Student: How does a binder hold a site where greasy leucines, isoleucines and methionines lie among charged and polar side chains, on both helices and loops? The target is the nucleoid-associated protein DDZ18_04075 from Alphaproteobacteria.

Target sequence: MKDLGGLMKQAQEMQKKISEAQERLDDIEVTGEAGAGLVKIVMTAKGEAKDITIDKSAIDPEEPEILEDLVKAALNDAKRKSEDAQKKVMSEATGGMGLPPGIDFPFGKMGN

Starting minibinder: SSPREAVREELETMVIVLASAQRQLASELRENPVPEEEAIAAVDLLEKIMDSPRDLAKALGFYDPEVFENLRSMIEYLRSLARQ

Computed backbone of the complex, before any changes:
Amino acid sequence: MKDLGGLMKQAQEMQKKISEAQERLDDIEVTGEAGAGLVKIVMTAKGEAKDITIDKSAIDPEEPEILEDLVKAALNDAKRKSEDAQKKVMSEATGGMGLPPGIDFPFGKMGN
Amino acid sequence: SSPREAVREELETMVIVLASAQRQLASELRENPVPEEEAIAAVDLLEKIMDSPRDLAKALGFYDPEVFENLRSMIEYLRSLARQ
């Protein structure tokens, strides 16, 4: 029979792992690029943009669509890398938890 | 699966683990004598732990208020057990 002290220790460890995941998501930065680095976007694992760098050679007032395409591509690259970082952080946070076998949520799935 | 779907699944795992801890506490409180102060402290901890996966779900765009309302309802039940 499991005692209350053991349950409370498990709950505290769970809280620690989740809190560490929140801090890592704020701290981890990824860099999306396009045009071999002509446009770079720095983004956190939570999706916050931190910096944008645009090489002068990507700026042509006569053809603004070139820069628009590069920014779109760099943003999509940053988003992909941010989501990969999220997956890694979240997987590591749950990897040490005791997962109950075969339990469905009694309620609906979390939304997208 | 996509990285975004994988993140949703990991958030669901956190909720499942929390719900399992709530059910384990209910079982302990029903089956064993526990001093009221210790029982209340255990319920308080599980209530506080809900903040983290809720805040992560909100930050990452996966928040479902019904899921967290159900976890809160279980907290209310646990408090009633703690006072027996």
């Amino acid at each position: 029979m499991k005692d209350l002290g053991g349950l409370m220790k498990q709950a505290q460890e769970m809280q620690k792992k989740i809190s560490e995941a929140q801090e890592r998501l704020d701290d981890i930065e990824v860099t999306g690029e396009a045009g071999a680095g002509l446009v770079k976007i720095v983004m956190t694992a939570k999706g916050e943009a931190k910096d944008i760098t645009i090489d002068k050679s990507a700026i042509d007032p006569e053809e603004p669509e070139i820069l628009e395409d590069l920014v779109k591509a760099a943003l999509n690259d940053a988003k992909r890398k941010s989501e990969d970082a999220q997956k890694k952080v979240m997987s590591e946070a749950t990897g040490g938890m005791g997962l109950p076998p075969g339990i469905d949520f009694p309620f609906g799935k979390m939304g997208n | 699966s996509s990285p975004r779907e994988a993140v949703r699944e990991e958030l669901e795992t956190m909720v499942i683990v929390l719900a399992s801890a709530q059910r384990q506490l209910a079982s302990e409180l029903r089956e064993n004598p526990v001093p009221e102060e210790e029982a209340i402290a255990a319920v308080d901890l599980l209530e506080k732990i809900m903040d983290s996966p809720r805040d992560l779900a909100k930050a990452l765009g996966f928040y479902d208020p019904e899921v967290f309302e159900n976890l809160r309802s279980m907290i209310e039940y646990l408090r009633s057990l703690a006072r027996q």

Tutor: It has to cover nonpolar surface without burying polar groups that lack partners. Every structure and binding change here is computed, and none has been confirmed by measurement. Each variant is compared with the current lead, initially the starting design.

Student: E28Y and S52N replace binder Glu28, which rests on target Asp3, and Ser52, on target Ile18. Does predicted affinity rise or fall?

Tutor: It falls sharply. No reliable bound arrangement emerges, so there are no new contacts to read, and neither replacement can be blamed alone.

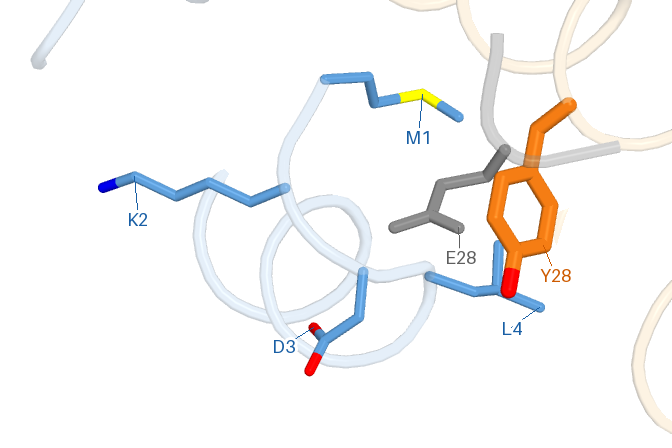
E28Y near target Met1 to Leu4, with the old side chain gray, the new one orange and target residues blue. Each close-up shows one of several predicted models, with close polar atoms joined by dashes; the discussion ignores those that don't recur across predictions.

Student: Binder Asn32, in a loop, only grazes target Met1. Could N32L boost predicted binding?

Tutor: No, it likely reduces binding greatly, and the binder cannot be placed with confidence. That faint contact doesn't explain it; perhaps asparagine suits the loop's shape better.

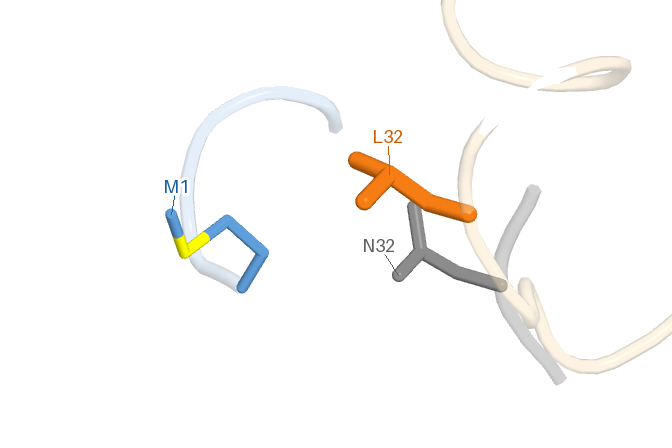
N32L beside target Met1.

Student: In binder helix 1, Arg4 brushes target Glu83 and Asn112, while Ser20 lies against target Pro100. What is the expected effect of R4Q with S20I?

Tutor: Binding is expected to diminish greatly, with no dependable model of the complex. Either the lost charge or the added bulk could be responsible.

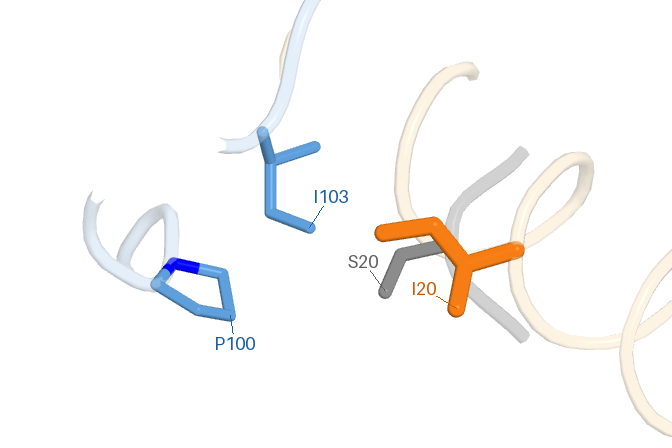
S20I with target Pro100 and Ile103.

Student: Binder Leu60, in helix 2, meets target Leu25, Lys46 and Gln86; binder Phe68, in helix 3, has no lasting target contact. Is the L60Q, F68N variant predicted to be stronger?

Tutor: No, far weaker, and its placement is uncertain. Polar amides might spoil a nonpolar contact at position 60, the binder's own fold at 68, or both.

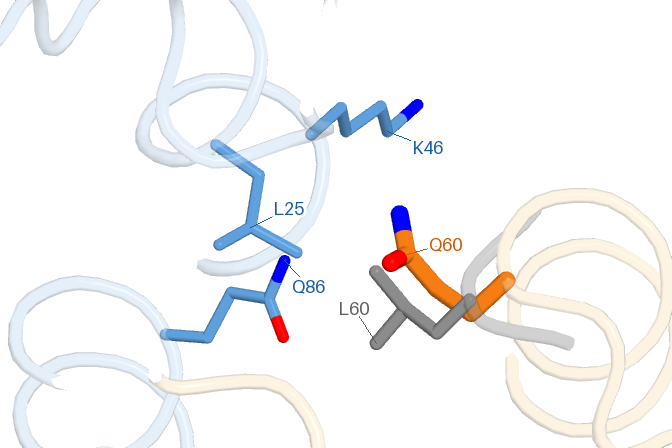
L60Q laid onto the earlier design's pose, with target Leu25, Lys46 and Gln86.

Student: Binder Ala21, in helix 1, hardly reaches target Leu7. Is A21F an improvement or a regression?

Tutor: A large predicted improvement, and it becomes the current lead. The ring lies against target Leu7, Gln10, Ala11 and Met14, probably filling space that a methyl group left empty. That appears to outweigh binder Leu45 losing target Ala11 and binder Ile49 losing target Met14.

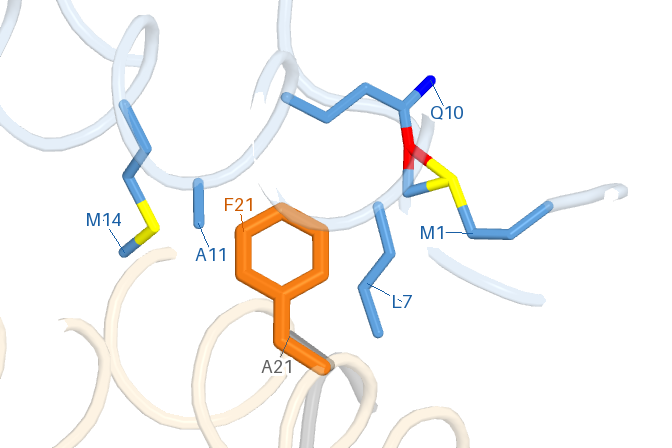
A21F among target Leu7, Gln10, Ala11 and Met14.

Student: Return to binder Glu28 and Ser52, on target Asp3 and Ile18 respectively. If we make E28Y and S52L, do we lose predicted affinity?

Tutor: No, we gain it, and both replacements join the current lead. Binder Tyr28 covers target Asp3 and Leu4, while Leu52, on binder helix 2, spans target Gln15 and Ile18. More nonpolar contact and the removal of an acid beside an acid may both help, though their shares can't be separated.

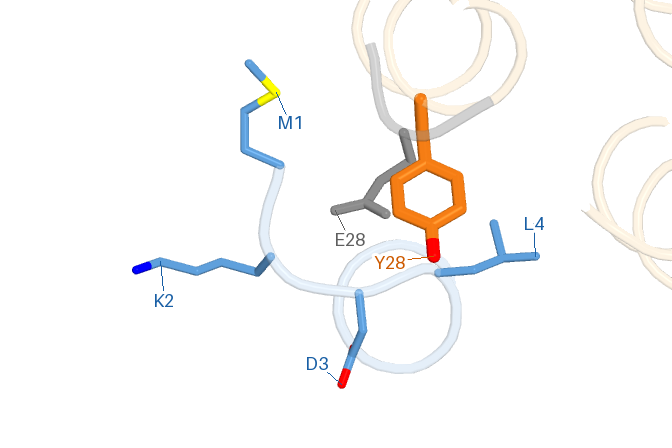
E28Y with target Met1, Lys2, Asp3 and Leu4.

Student: K48S and L52T replace that new leucine and binder Lys48, which skims target Gln15. Tell me whether this variant gains or loses in the predictions.

Tutor: It loses computed affinity. Binder Ser48 still skims target Gln15, but Thr52 keeps only target Ile18. The shorter, more polar threonine plausibly covers less of the helix, although the lysine's removal may count too.

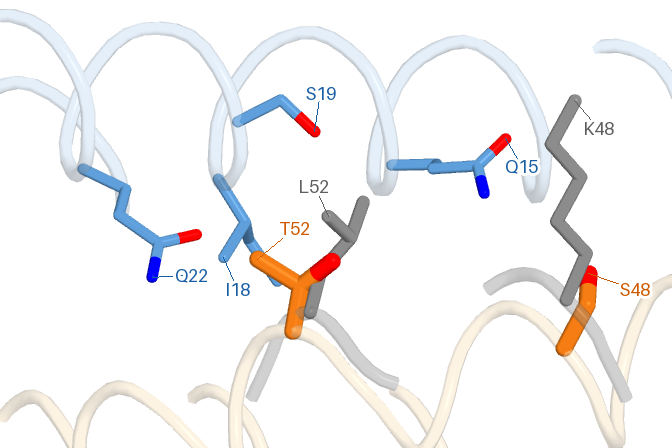
L52T and K48S with target Gln15, Ile18, Ser19 and Gln22.

Student: Binder Ile49, in helix 2, sits on target Ala11 and Gln15. Could I49L raise modelled affinity?

Tutor: No, it likely stays level, so the current lead stands. Leucine keeps both contacts and adds target Met14. Elsewhere, binder Glu5 forms a salt bridge with target Lys109, and binder Arg8 touches that lysine and hydrogen-bonds to the backbone of target Met110. Extra contacts need not bring a benefit.

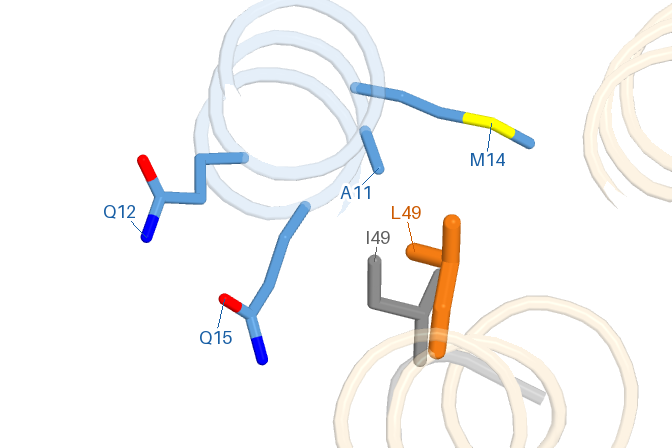
I49L with target Ala11, Gln12, Met14 and Gln15.

Student: Now I49L comes with R4K, where binder Arg4 currently leans on target Glu83. Is this modelled as a stronger binder?

Tutor: No, as a much weaker one. Binder Leu49 makes the same contacts as before and Ile16 gains target Pro106, but Lys4 finds no steady partner. Since I49L alone is neutral, R4K is the likely cause, suggesting that positive charge cannot substitute for arginine's reach and flat guanidinium group.

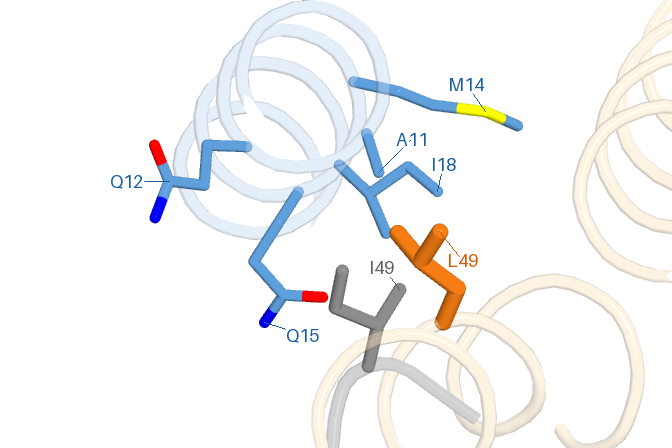
I49L with target Ala11, Met14, Gln15 and Ile18.

Student: In binder helix 1, Met14 touches target Ile18, Met90 and Thr94, and Tyr28 touches target Asp3 and Leu4. Is M14L with Y28F a step forward or back?

Tutor: A predicted step back. Binder Leu14 gains target Met14 and Met97 but gives up Met90. Binder Phe28 keeps only target Leu4, and binder Thr13 leaves target Thr94. Methionine's flexibility, tyrosine's hydroxyl or both may matter.

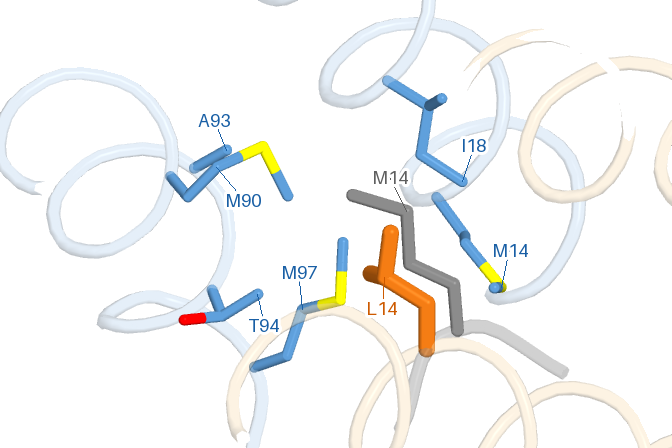
Binder M14L among target Met14, Ile18, Met90, Thr94 and Met97.

Student: Y28H and L52F replace the same tyrosine and binder Leu52, on target Gln15 and Ile18. Do they cost predicted affinity?

Tutor: Yes, it falls. Binder His28 retains the tyrosine's partners, while Phe52 leaves target Gln15 to lie on Ile18, Gln22, Leu25 and Met90. Some contacts form elsewhere, but binder Arg4, Leu56 and Ala59 lose target Glu83, Gln22 and Lys46 respectively. The phenyl ring may displace its neighbours, though histidine could share the blame.

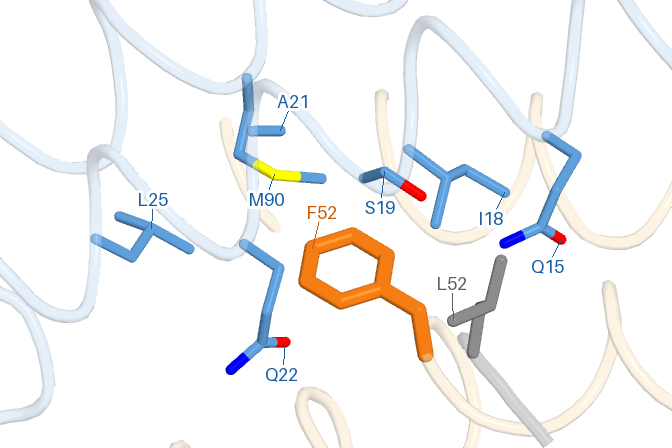
L52F with target Gln15, Ile18, Gln22, Leu25 and Met90.

Student: Binder Ile16, in helix 1, contacts target Phe105, and binder Glu38, in helix 2, just reaches target Leu4. What should I expect from I16G with E38M?

Tutor: Essentially no effect on predicted binding, so neither is kept. Binder Gly16 only grazes the target loop from Ile103 to Pro106, Met38 settles on target Leu4, and binder Val15 picks up target Phe105. The isoleucine may be dispensable, or the gains may offset its loss.

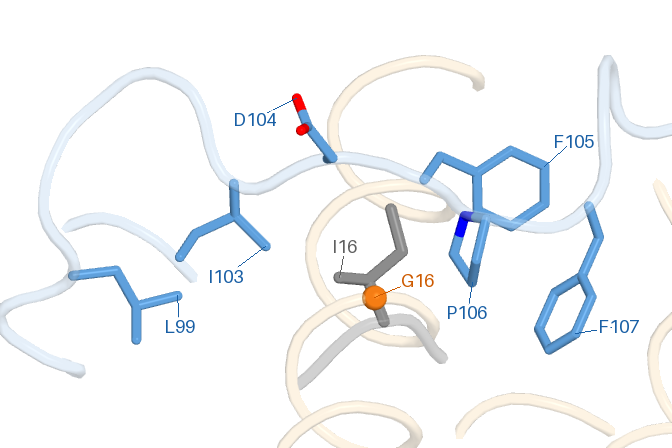
I16G beside target Leu99 and Ile103 to Phe107.

Student: R4E reverses the charge of binder Arg4, against target Glu83. Is binding predicted to be tighter?

Tutor: No, far weaker. Binder Glu4 has no stable target contact and Pro3 loses target Lys87, although binder Ile49 gains target Met14. Repulsion between acids may contribute, but lysine also fares badly, so losing arginine itself is the more consistent explanation.

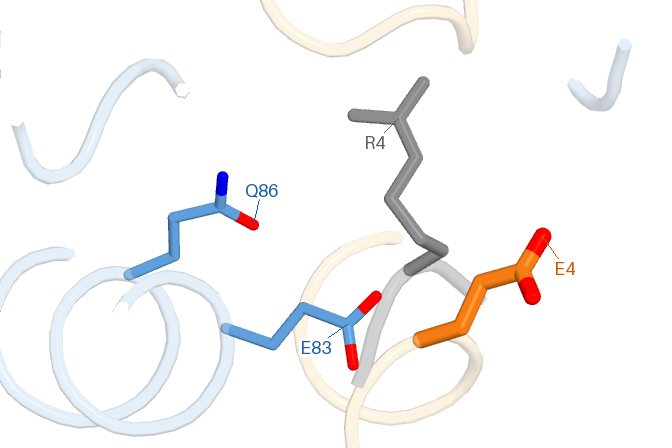
R4E with target Glu83 and Gln86.

Student: E38R reverses the charge of binder Glu38, in slight contact with target Leu4. Is that an improvement or a regression?

Tutor: A large predicted regression, without a trustworthy bound structure. The contacts don't explain it. Methionine is tolerated there alongside I16G, so the trouble may lie in adding arginine more than in removing the acid.

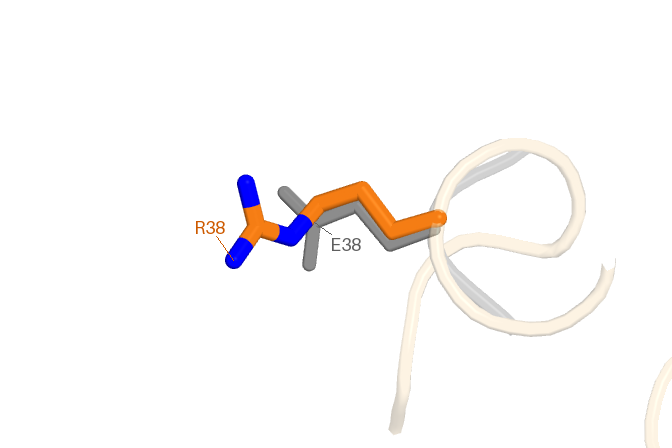
E38R laid onto the earlier design's pose, with no target residue close enough to draw.

Student: In binder helix 1, Glu10 lies on target Met90, Ser91 and Thr94, hydrogen-bonding to the last, and Ile16 meets target Phe105. With E10A and I16E, do we lose computed affinity?

Tutor: No, we gain it, and this becomes the current lead. Binder Ala10 keeps only target Met90, binder Glu16 lies against target Leu99 and Phe107, and binder Val7 loses target Lys87. The contacts don't readily explain the gain. Perhaps stripping water from the old glutamate costs more than its hydrogen bond repays, but neither replacement appears alone.

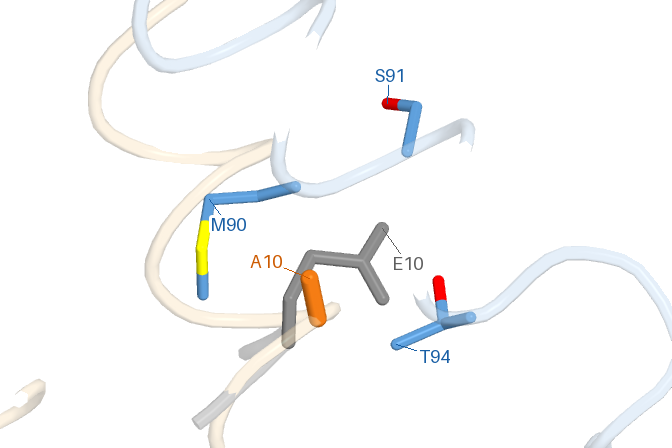
E10A with target Met90, Ser91 and Thr94.

Student: Binder Phe21 covers target Leu7, Gln10, Ala11 and Met14; binder Leu56, in helix 2, touches target Gln22 and Met90. Does F21I with L56F gain or lose predicted affinity?

Tutor: It loses affinity. Binder Ile21 no longer reaches target Met14, while Phe56 adds target Ile18, Ala21 and Leu25. Binder Leu18 and Leu25 gain target Met14 and Met8 respectively, and binder Ala59 loses target Lys46. The smaller residue may underfill one space, or the new ring may crowd the other.

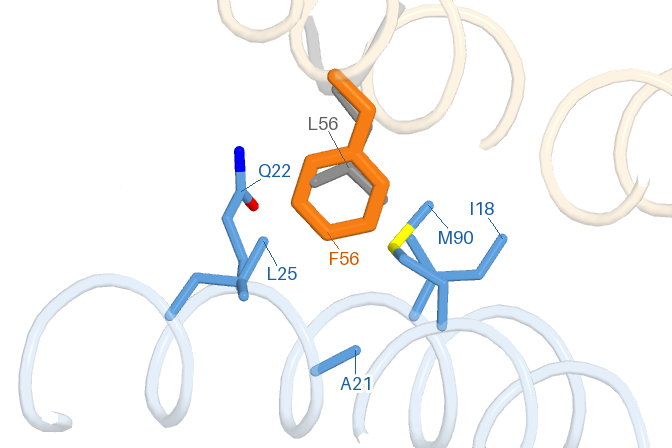
L56F with target Ile18, Ala21, Gln22, Leu25 and Met90.

Student: Binder Val7, in helix 1, nestles against target Gln86 and Met90. Could V7Y boost expected binding?

Tutor: No, it likely reduces binding severely, and no convincing complex is predicted. Tyrosine is probably too large for a position so close to the target helix.

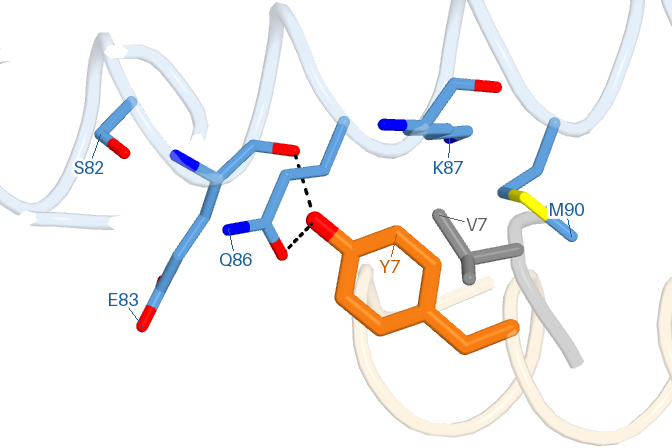
V7Y with target Glu83, Gln86, Lys87 and Met90.

Student: Which design comes out best, and what does this target want?

Tutor: The current lead, carrying E10A, I16E, A21F, E28Y and S52L, is predicted to bind far better than the start, and its interface is modelled with confidence.

Final sequence: SSPREAVREALETMVEVLASFQRQLASYLRENPVPEEEAIAAVDLLEKIMDLPRDLAKALGFYDPEVFENLRSMIEYLRSLARQ

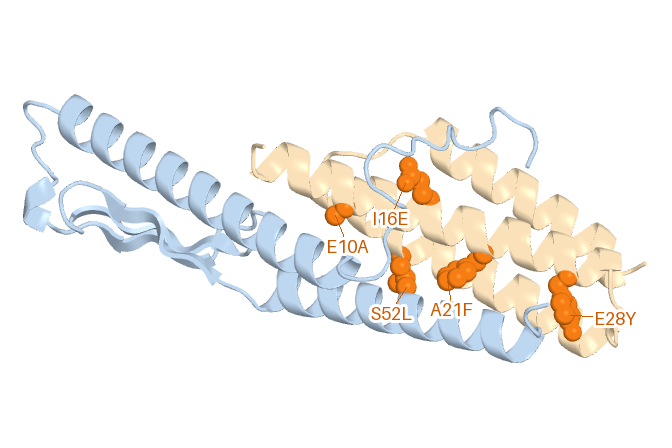
The final complex, with the target pale blue, the binder pale orange and side chains that differ from the start as orange spheres.

Tutor: The predictions favor two binder helices presenting mostly nonpolar side chains of well-matched size. The clearest case is the aromatic Phe21, against target Leu7, Gln10, Ala11 and Met14. They also favor arginine at binder position 4, beside target Glu83, and a compact valine at 7. Binder Val7, Ala10, Leu11, Met14, Leu56 and Leu60 together surround target Met90.

Paired replacements give less certain support to binder Tyr28 over target Asp3 and Leu4, a medium-sized leucine at 52 over target Gln15 and Ile18, and a small Ala10 together with Glu16.

The predictions disfavor tyrosine at binder position 7, leucine at loop position 32, arginine at 38, and even the conservative lysine at 4. Making positions 60 and 68 polar together also fares badly, and the variants with rings at 52 or 56 fall behind despite reaching more of the target from those positions.